Biochemist: A tryptophan sits in a loop at this site on the minor tail protein from Nocardia, and our binder is a nanobody facing it.

The target sequence is: MPMIVVTGGESFQPSGMNKNGTQKLTGSWAEITGWTADTGNYPGSTLSGNGLRAQGSNPNASVNATLAFSGASGTGPTQQARILVNGTVVATGQQLIGASGTLTASATVALSEGDVVTVQAFGTAQLSGWESTISAAGSHVRIT

The starting nanobody is: EVQLVESGGGLVQAGGSLRLSCVASGIIISDDKMAWYRQPPGNERDWVATIKGDIALYADSVKGRFTVSRDNAKNTLYLQMNSLEPEDTATYYCWDDDEAIWGQGTLVTVSS

Backbone model:
Amino acid sequence: MPMIVVTGGESFQPSGMNKNGTQKLTGSWAEITGWTADTGNYPGSTLSGNGLRAQGSNPNASVNATLAFSGASGTGPTQQARILVNGTVVATGQQLIGASGTLTASATVALSEGDVVTVQAFGTAQLSGWESTISAAGSHVRIT
Amino acid sequence: EVQLVESGGGLVQAGGSLRLSCVASGIIISDDKMAWYRQPPGNERDWVATIKGDIALYADSVKGRFTVSRDNAKNTLYLQMNSLEPEDTATYYCWDDDEAIWGQGTLVTVSS
């Protein structure tokens, strides 16, 4: 007879949030704001301020941030994103040069129930005020 | 409802000229930072030119051949493209930075 294995429910659940509205980057690291929890695709997701709460614990949680940017002007504009957990930077993505594109940052980190994941970004441009804009479409954070 | 609508694209022989228009509705663009971008087939959208007030900047690849301008009475941004080359082939997009919106694009094809 095969052994019947009974497993409890997963203590860790994936979570997601999607950006609403746009956000103009500046020459300083700034928190990315304007998020909505993606409860349709990631049931149970909740936010704390501008951060995504972890659901349950996972010693090797995958955290991925994606920010779509556009509208930078001039020669050599740059953009870069980073992930923070409870206010501590855990990953900094590659700097991209260009007027549009997609920023990414990824980390594998231990997360506990209620830990808060936030994203910061930073941009440069030839003239002040000519930095890129983060768009709503294509901008999201996932904890899986 | 705020919109930018580009027009004036088409097929042109190398060495030719085109003027693109971007007509704004739902906003007044007179002092906005406005830009043109282009997306060559299969590639990312590249910056072409930006205007704010009397200041205009151009990508090196178009400097001297393209001129961005604005007609406030018509609420319209223009891109005059001269001495067109096949590598100028792209969909051209208008961007209003103050509103953070794109137009839908107009296709320019430059044949050799």

How do they meet?

Structural biologist: Every structure here is a prediction, and computation alone decides whether a mutation helps, harms or leaves binding unchanged. Numbering is sequential along each chain, with no antibody scheme.

That tryptophan is target Trp130, and the binder's Lys33, Thr50 and Leu57 rest against it. Binder framework residues Tyr37, Trp47 and Trp102 cover the target's run of small residues from Ser70 to Gly74. In CDR3, binder Asp97 forms a salt bridge with target Lys24.

Biochemist: Taking the starting nanobody as the incumbent, what does D97Q do?

Structural biologist: It scores below the incumbent. Glutamine can hydrogen-bond but lacks the charge that pairs binder Asp97 with target Lys24, and the mutant has no reliable docked position. The missing charge is a plausible cause.

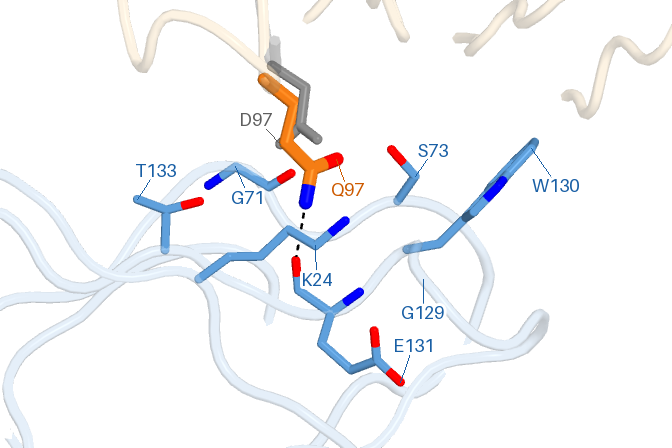
D97Q with target Lys24, Trp130, Glu131 and Thr133 among the residues drawn, the old side chain in gray, the new in orange and the target in blue. Throughout, dashed lines are the polar contacts of just the one model drawn; the text goes by what most predictions agree on, which may be fewer bonds.

Biochemist: And D32T, in CDR1?

Structural biologist: This mutant scores above the start and becomes the incumbent. Neither residue makes a lasting contact with the target, so the effect is probably indirect. Next door, binder Lys33 gains hydrogen bonds to the backbone of target Gly71, Trp130 and Glu131, and no longer sits near the like charge of target Lys24. Binder Ala100 loses its contact with target Thr22. Removing the neighboring acid may free the lysine to reach those backbone carbonyls.

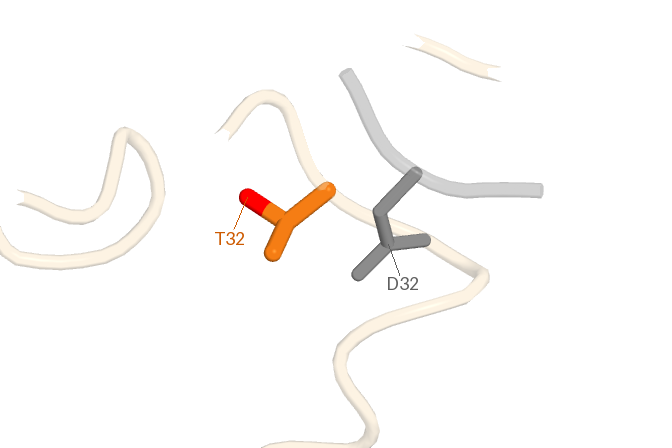
D32T, with no target residue near enough to draw.

Biochemist: What about A56S, in CDR2?

Structural biologist: It scores about level with the incumbent, so the alanine stays. Both side chains only graze target Trp130, and the added hydroxyl finds no evident partner.

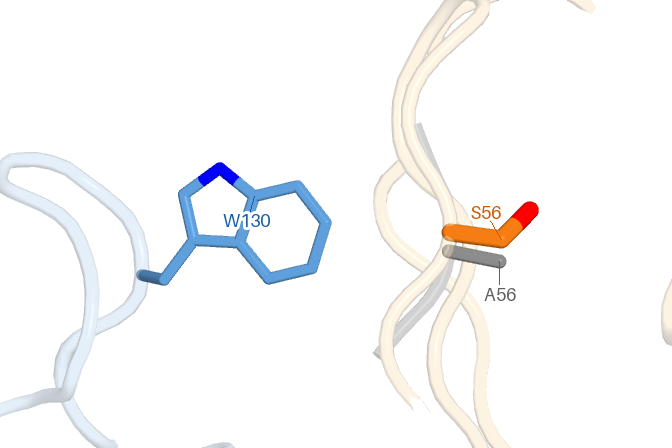
A56S beside target Trp130.

Biochemist: How does the pair T50G/D97E fare?

Structural biologist: It comes in above the incumbent, and both mutations are kept. Binder Thr50 lay against target Ser73 and Trp130, whereas glycine just brushes the tryptophan. Binder Glu97 retains the salt bridge to target Lys24, but gives up the aspartate's packing on that lysine and its hydrogen bond to target Thr133. Binder Trp95 now packs on Thr133, while binder Lys52 comes near the like charge of Lys24. This mutant alone cannot tell us which mutation helps.

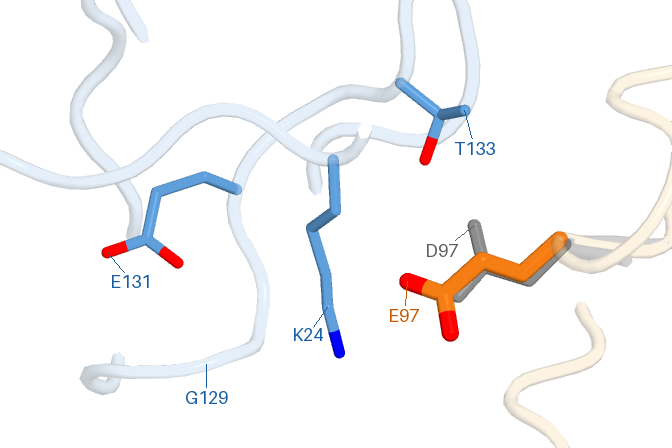
D97E with target Lys24, Gly129, Glu131 and Thr133.

Biochemist: What happens with M34I, in CDR1?

Structural biologist: The mutant scores far above the incumbent and takes its place. Neither methionine nor isoleucine has a steady contact with the target. This position usually points into a nanobody's core, where a branched, less flexible side chain might adjust the binding face. Binder Tyr37 now packs against target Ala72, and binder Trp47 both hydrogen-bonds to target Gln126 and leans on target Trp130. The gain comes even though binder Glu97 loses its salt bridge to target Lys24.

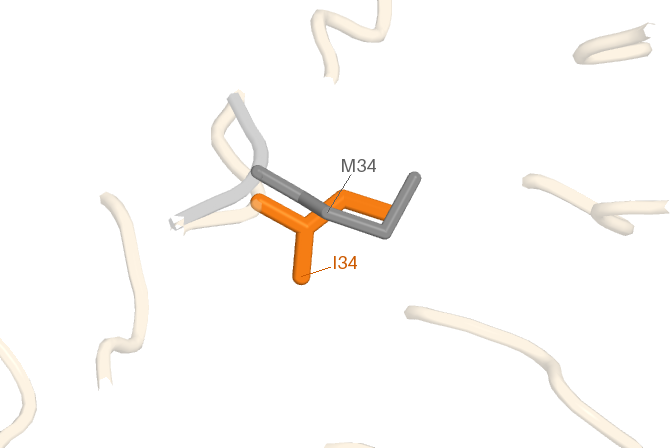
M34I, with no target residue within drawing range.

Biochemist: And E97D/D98S, in CDR3?

Structural biologist: That falls far below the incumbent. Binder Asp97 recovers the salt bridge and packing with target Lys24 and the hydrogen bond to target Thr133, and binder Ile55 picks up target Leu127. But the backbone hydrogen bond from binder position 98 to target Thr22 disappears. So do the hydrogen bonds from binder Trp47 and Tyr58 to target Gln126, and the packing of binder Tyr37 on target Ala72. Neither mutation can be blamed alone, but regaining the salt bridge evidently does not offset the losses.

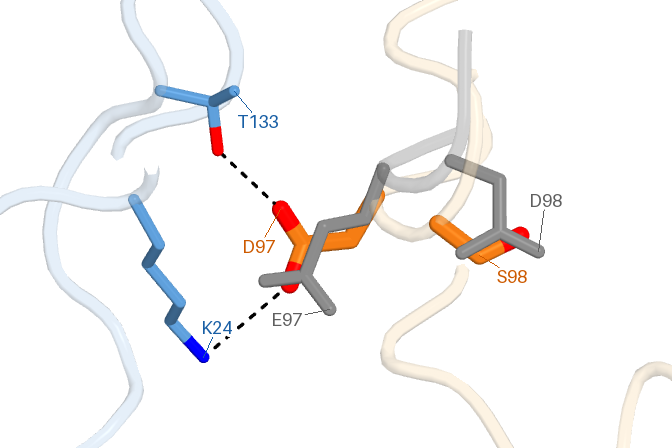
E97D/D98S with target Lys24 and Thr133.

Biochemist: What does E97V give?

Structural biologist: It scores far below the incumbent. Binder Glu97 only skims target Thr22, Lys24 and Thr133, yet with valine the prediction cannot settle on a complex. Those light contacts do not explain such a drop. Perhaps an acid helps at a distance, among the lysines of both partners, which would also fit the glutamine result.

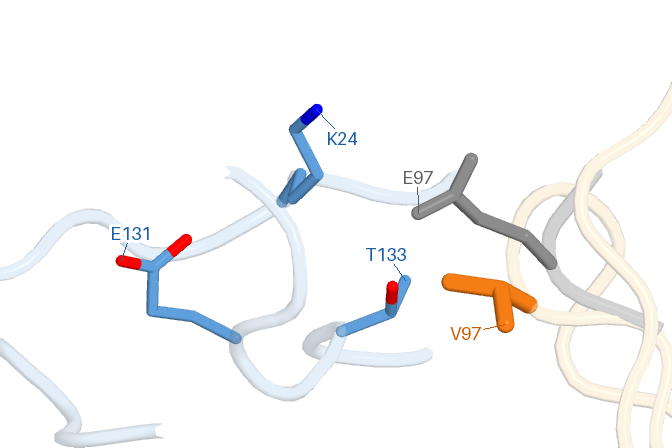
E97V laid onto the earlier design's pose, with target Lys24, Glu131 and Thr133.

Biochemist: And K33A/E97Y together?

Structural biologist: The pair lands far below the incumbent, with no dependable binding arrangement. Alanine cannot replace binder Lys33, whose long chain lies on target Trp130 while its amine bonds to the backbone of target Gly71, Trp130 and Glu131. Tyrosine meanwhile swaps the acid at binder position 97 for a bulky ring. Either could be enough.

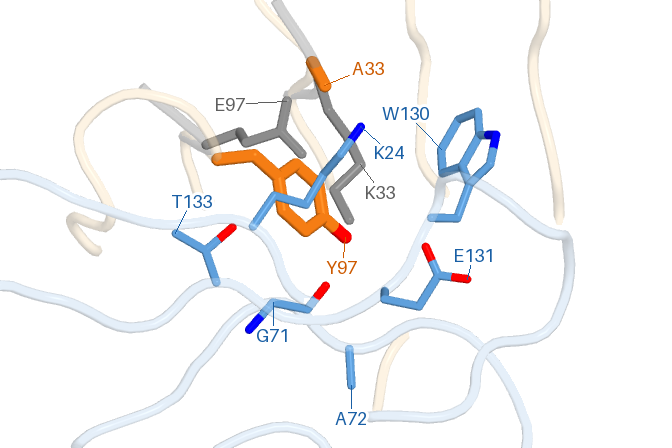
K33A/E97Y laid onto the earlier design's pose, with target Lys24, Gly71, Ala72, Trp130, Glu131 and Thr133.

Biochemist: What about G50T on its own?

Structural biologist: Restoring the threonine puts the mutant far below the incumbent. Binder Thr50 hydrogen-bonds to target Ser73 and packs on it and on target Trp130, and binder Glu97 regains its salt bridge. However, binder Trp47 loses both target Gln126 and Trp130, and binder Tyr37 loses its packing on target Ala72. Glycine is clearly preferred in this background, possibly because the space it leaves lets the target settle against those framework rings.

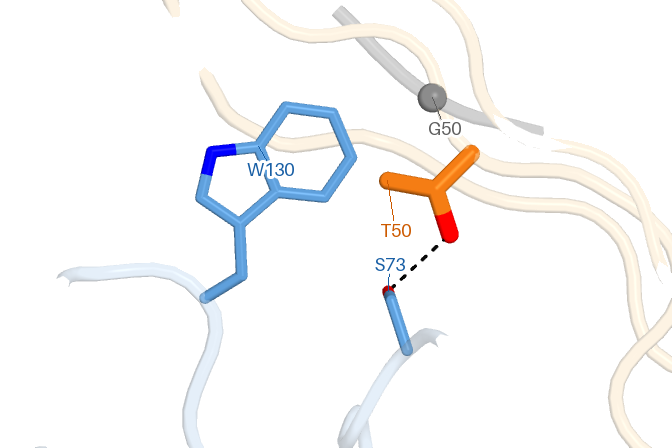
G50T with target Ser73 and Trp130.

Biochemist: How does L57S/W95Y do?

Structural biologist: It scores far below the incumbent, and its placement is uncertain. In the incumbent, binder Leu57 packs against target Gln126, Leu127 and Trp130. Binder Trp95 hydrogen-bonds to target Ser70 and covers Ser70, Gly71 and Thr133. Both replacements offer less nonpolar surface, which probably matters, though their effects cannot be separated.

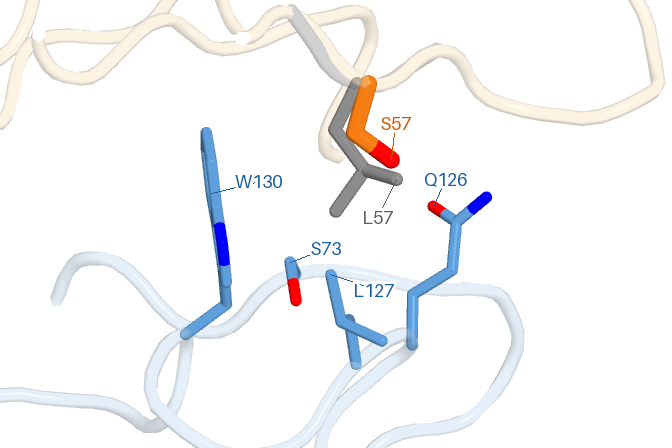
L57S laid onto the earlier design's pose, with target Ser73, Gln126, Leu127 and Trp130.

Biochemist: And A100Y, in CDR3?

Structural biologist: This one ends up far below the incumbent. Binder Ala100 packs against target Thr133, and with tyrosine no convincing complex emerges. A spot that suits a methyl group may have no room for a ring.

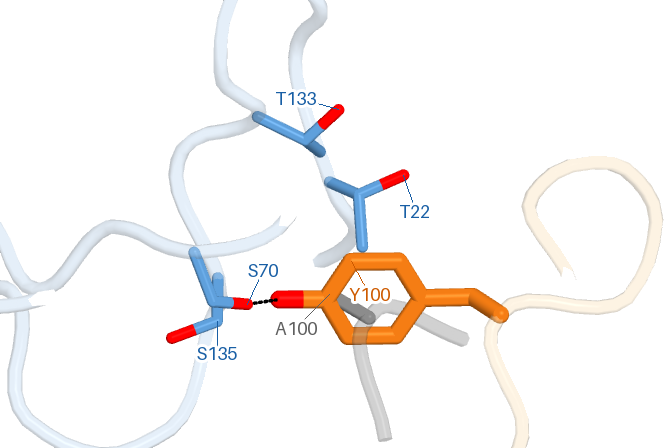
A100Y with target Thr22, Ser70, Thr133 and Ser135.

Biochemist: What does I55T do, in CDR2?

Structural biologist: It scores roughly even with the incumbent, which keeps its isoleucine. Both residues pack on target Trp130. Threonine has a similar branched shape and still supplies a methyl group, which seems sufficient here.

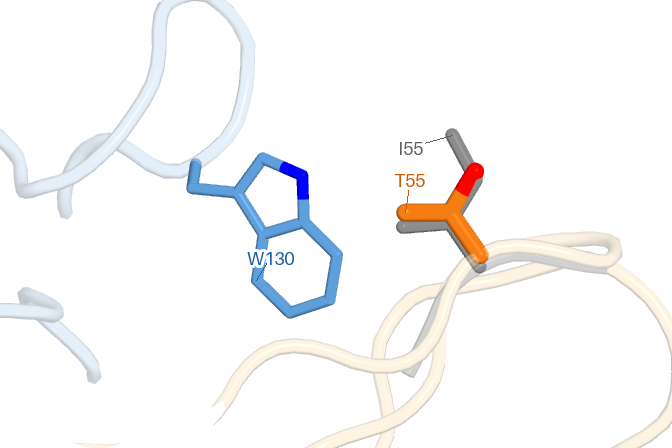
I55T beside target Trp130.

Biochemist: And L57V?

Structural biologist: Far below the incumbent is where it scores, and the model cannot place it with confidence. Valine is still hydrophobic, but it is shorter and branches nearer the backbone, so it may fail to span target Gln126, Leu127 and Trp130 as leucine does. This shows that a change at binder position 57 can be costly with Trp95 intact.

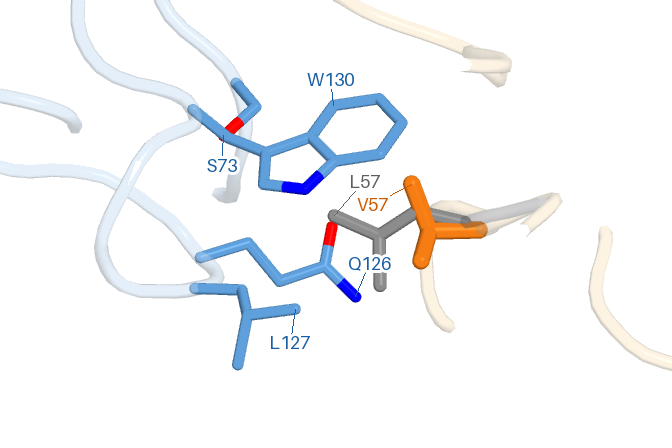
L57V laid onto the earlier design's pose, with target Ser73, Gln126, Leu127 and Trp130.

Biochemist: What about G50D?

Structural biologist: The mutant scores far below the incumbent. Binder Asp50 hydrogen-bonds to target Ser73 and packs on target Trp130. Binder Lys33 gains a bond to Ser73 but loses the one to the backbone of target Glu131. As with threonine, binder Tyr37 stops packing on target Ala72, and binder Trp47 loses its bond to target Gln126. That a neutral and a charged side chain share these losses suggests that bulk is the problem.

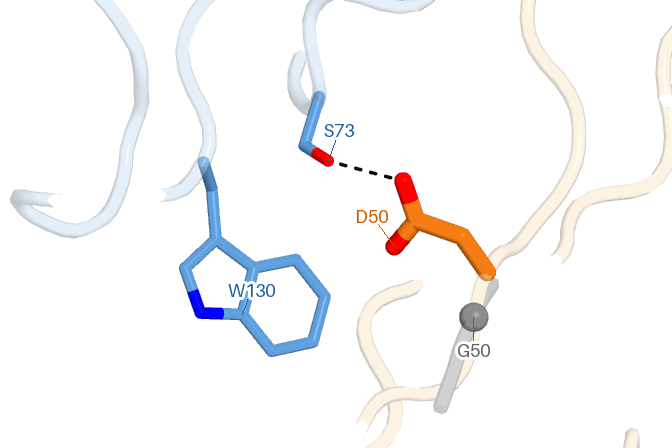
G50D with target Ser73 and Trp130.

Biochemist: And G50T/D98E?

Structural biologist: It also drops far below the incumbent. Binder Glu98 keeps the backbone hydrogen bond to target Thr22. Binder Thr50 again engages target Ser73 and Trp130, and the salt bridge from binder Glu97 returns. But binder Trp47 comes off target Gln126 and Trp130, and binder Tyr58 loses its backbone bond to Gln126. G50T alone already causes a large drop, so this says little about D98E.

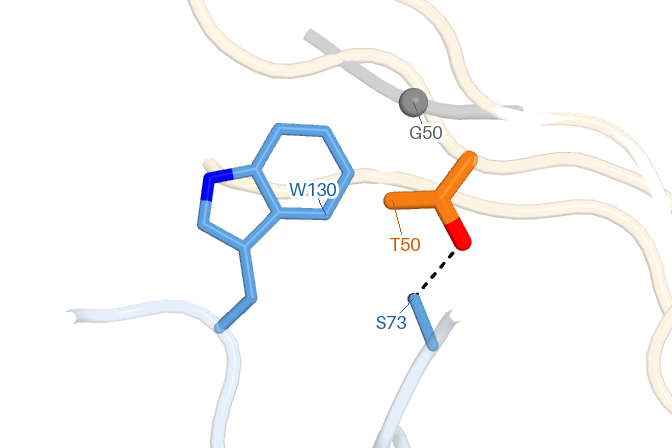
G50T with target Ser73 and Trp130.

Biochemist: Which design comes out best overall?

Structural biologist: The one carrying D32T/M34I/T50G/D97E. It scores far above the start, and its interface is predicted with confidence.

Its sequence is: EVQLVESGGGLVQAGGSLRLSCVASGIIISDTKIAWYRQPPGNERDWVAGIKGDIALYADSVKGRFTVSRDNAKNTLYLQMNSLEPEDTATYYCWDEDEAIWGQGTLVTVSS

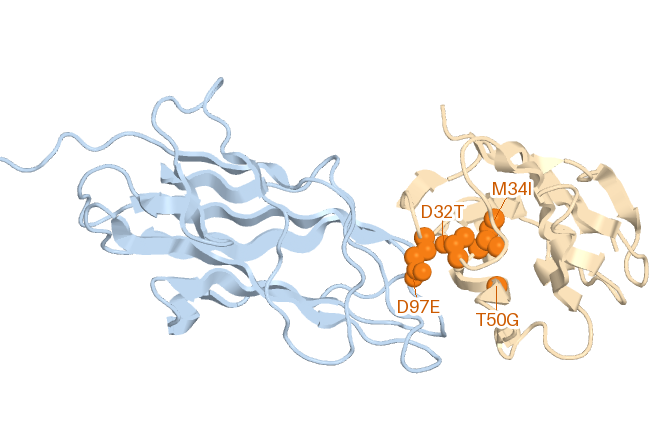
The whole final complex, with the target in pale blue, the binder in pale orange and the side chains that differ from the start as orange spheres.

Biochemist: So what does this target want from a binder?

Structural biologist: The predictions favor surrounding target Trp130 with binder Lys33, Trp47, Lys52, Ile55 and Leu57, with the two lysines also bonding to the target's backbone. They favor aromatic rings, binder Tyr37, Trp47, Trp95 and Trp102, over the small residues from target Ser70 to Gly74. Hydrogen bonds to target Gln126 from binder Trp47 and the backbone of Tyr58 accompany the best design.

On the binder, they favor glycine at 50, leucine at 57, a small residue at 100 and an acid at 97, even without a steady salt bridge. Thr32 and Ile34 help, apparently indirectly, while positions 55 and 56 tolerate the modest polar swaps tried. Avoid filling position 50, shortening Leu57, enlarging Ala100 or neutralizing position 97. Above all, the predictions disfavor gaining a local hydrogen bond or salt bridge at the expense of the framework's fit against target Ala72, Gln126 and Trp130.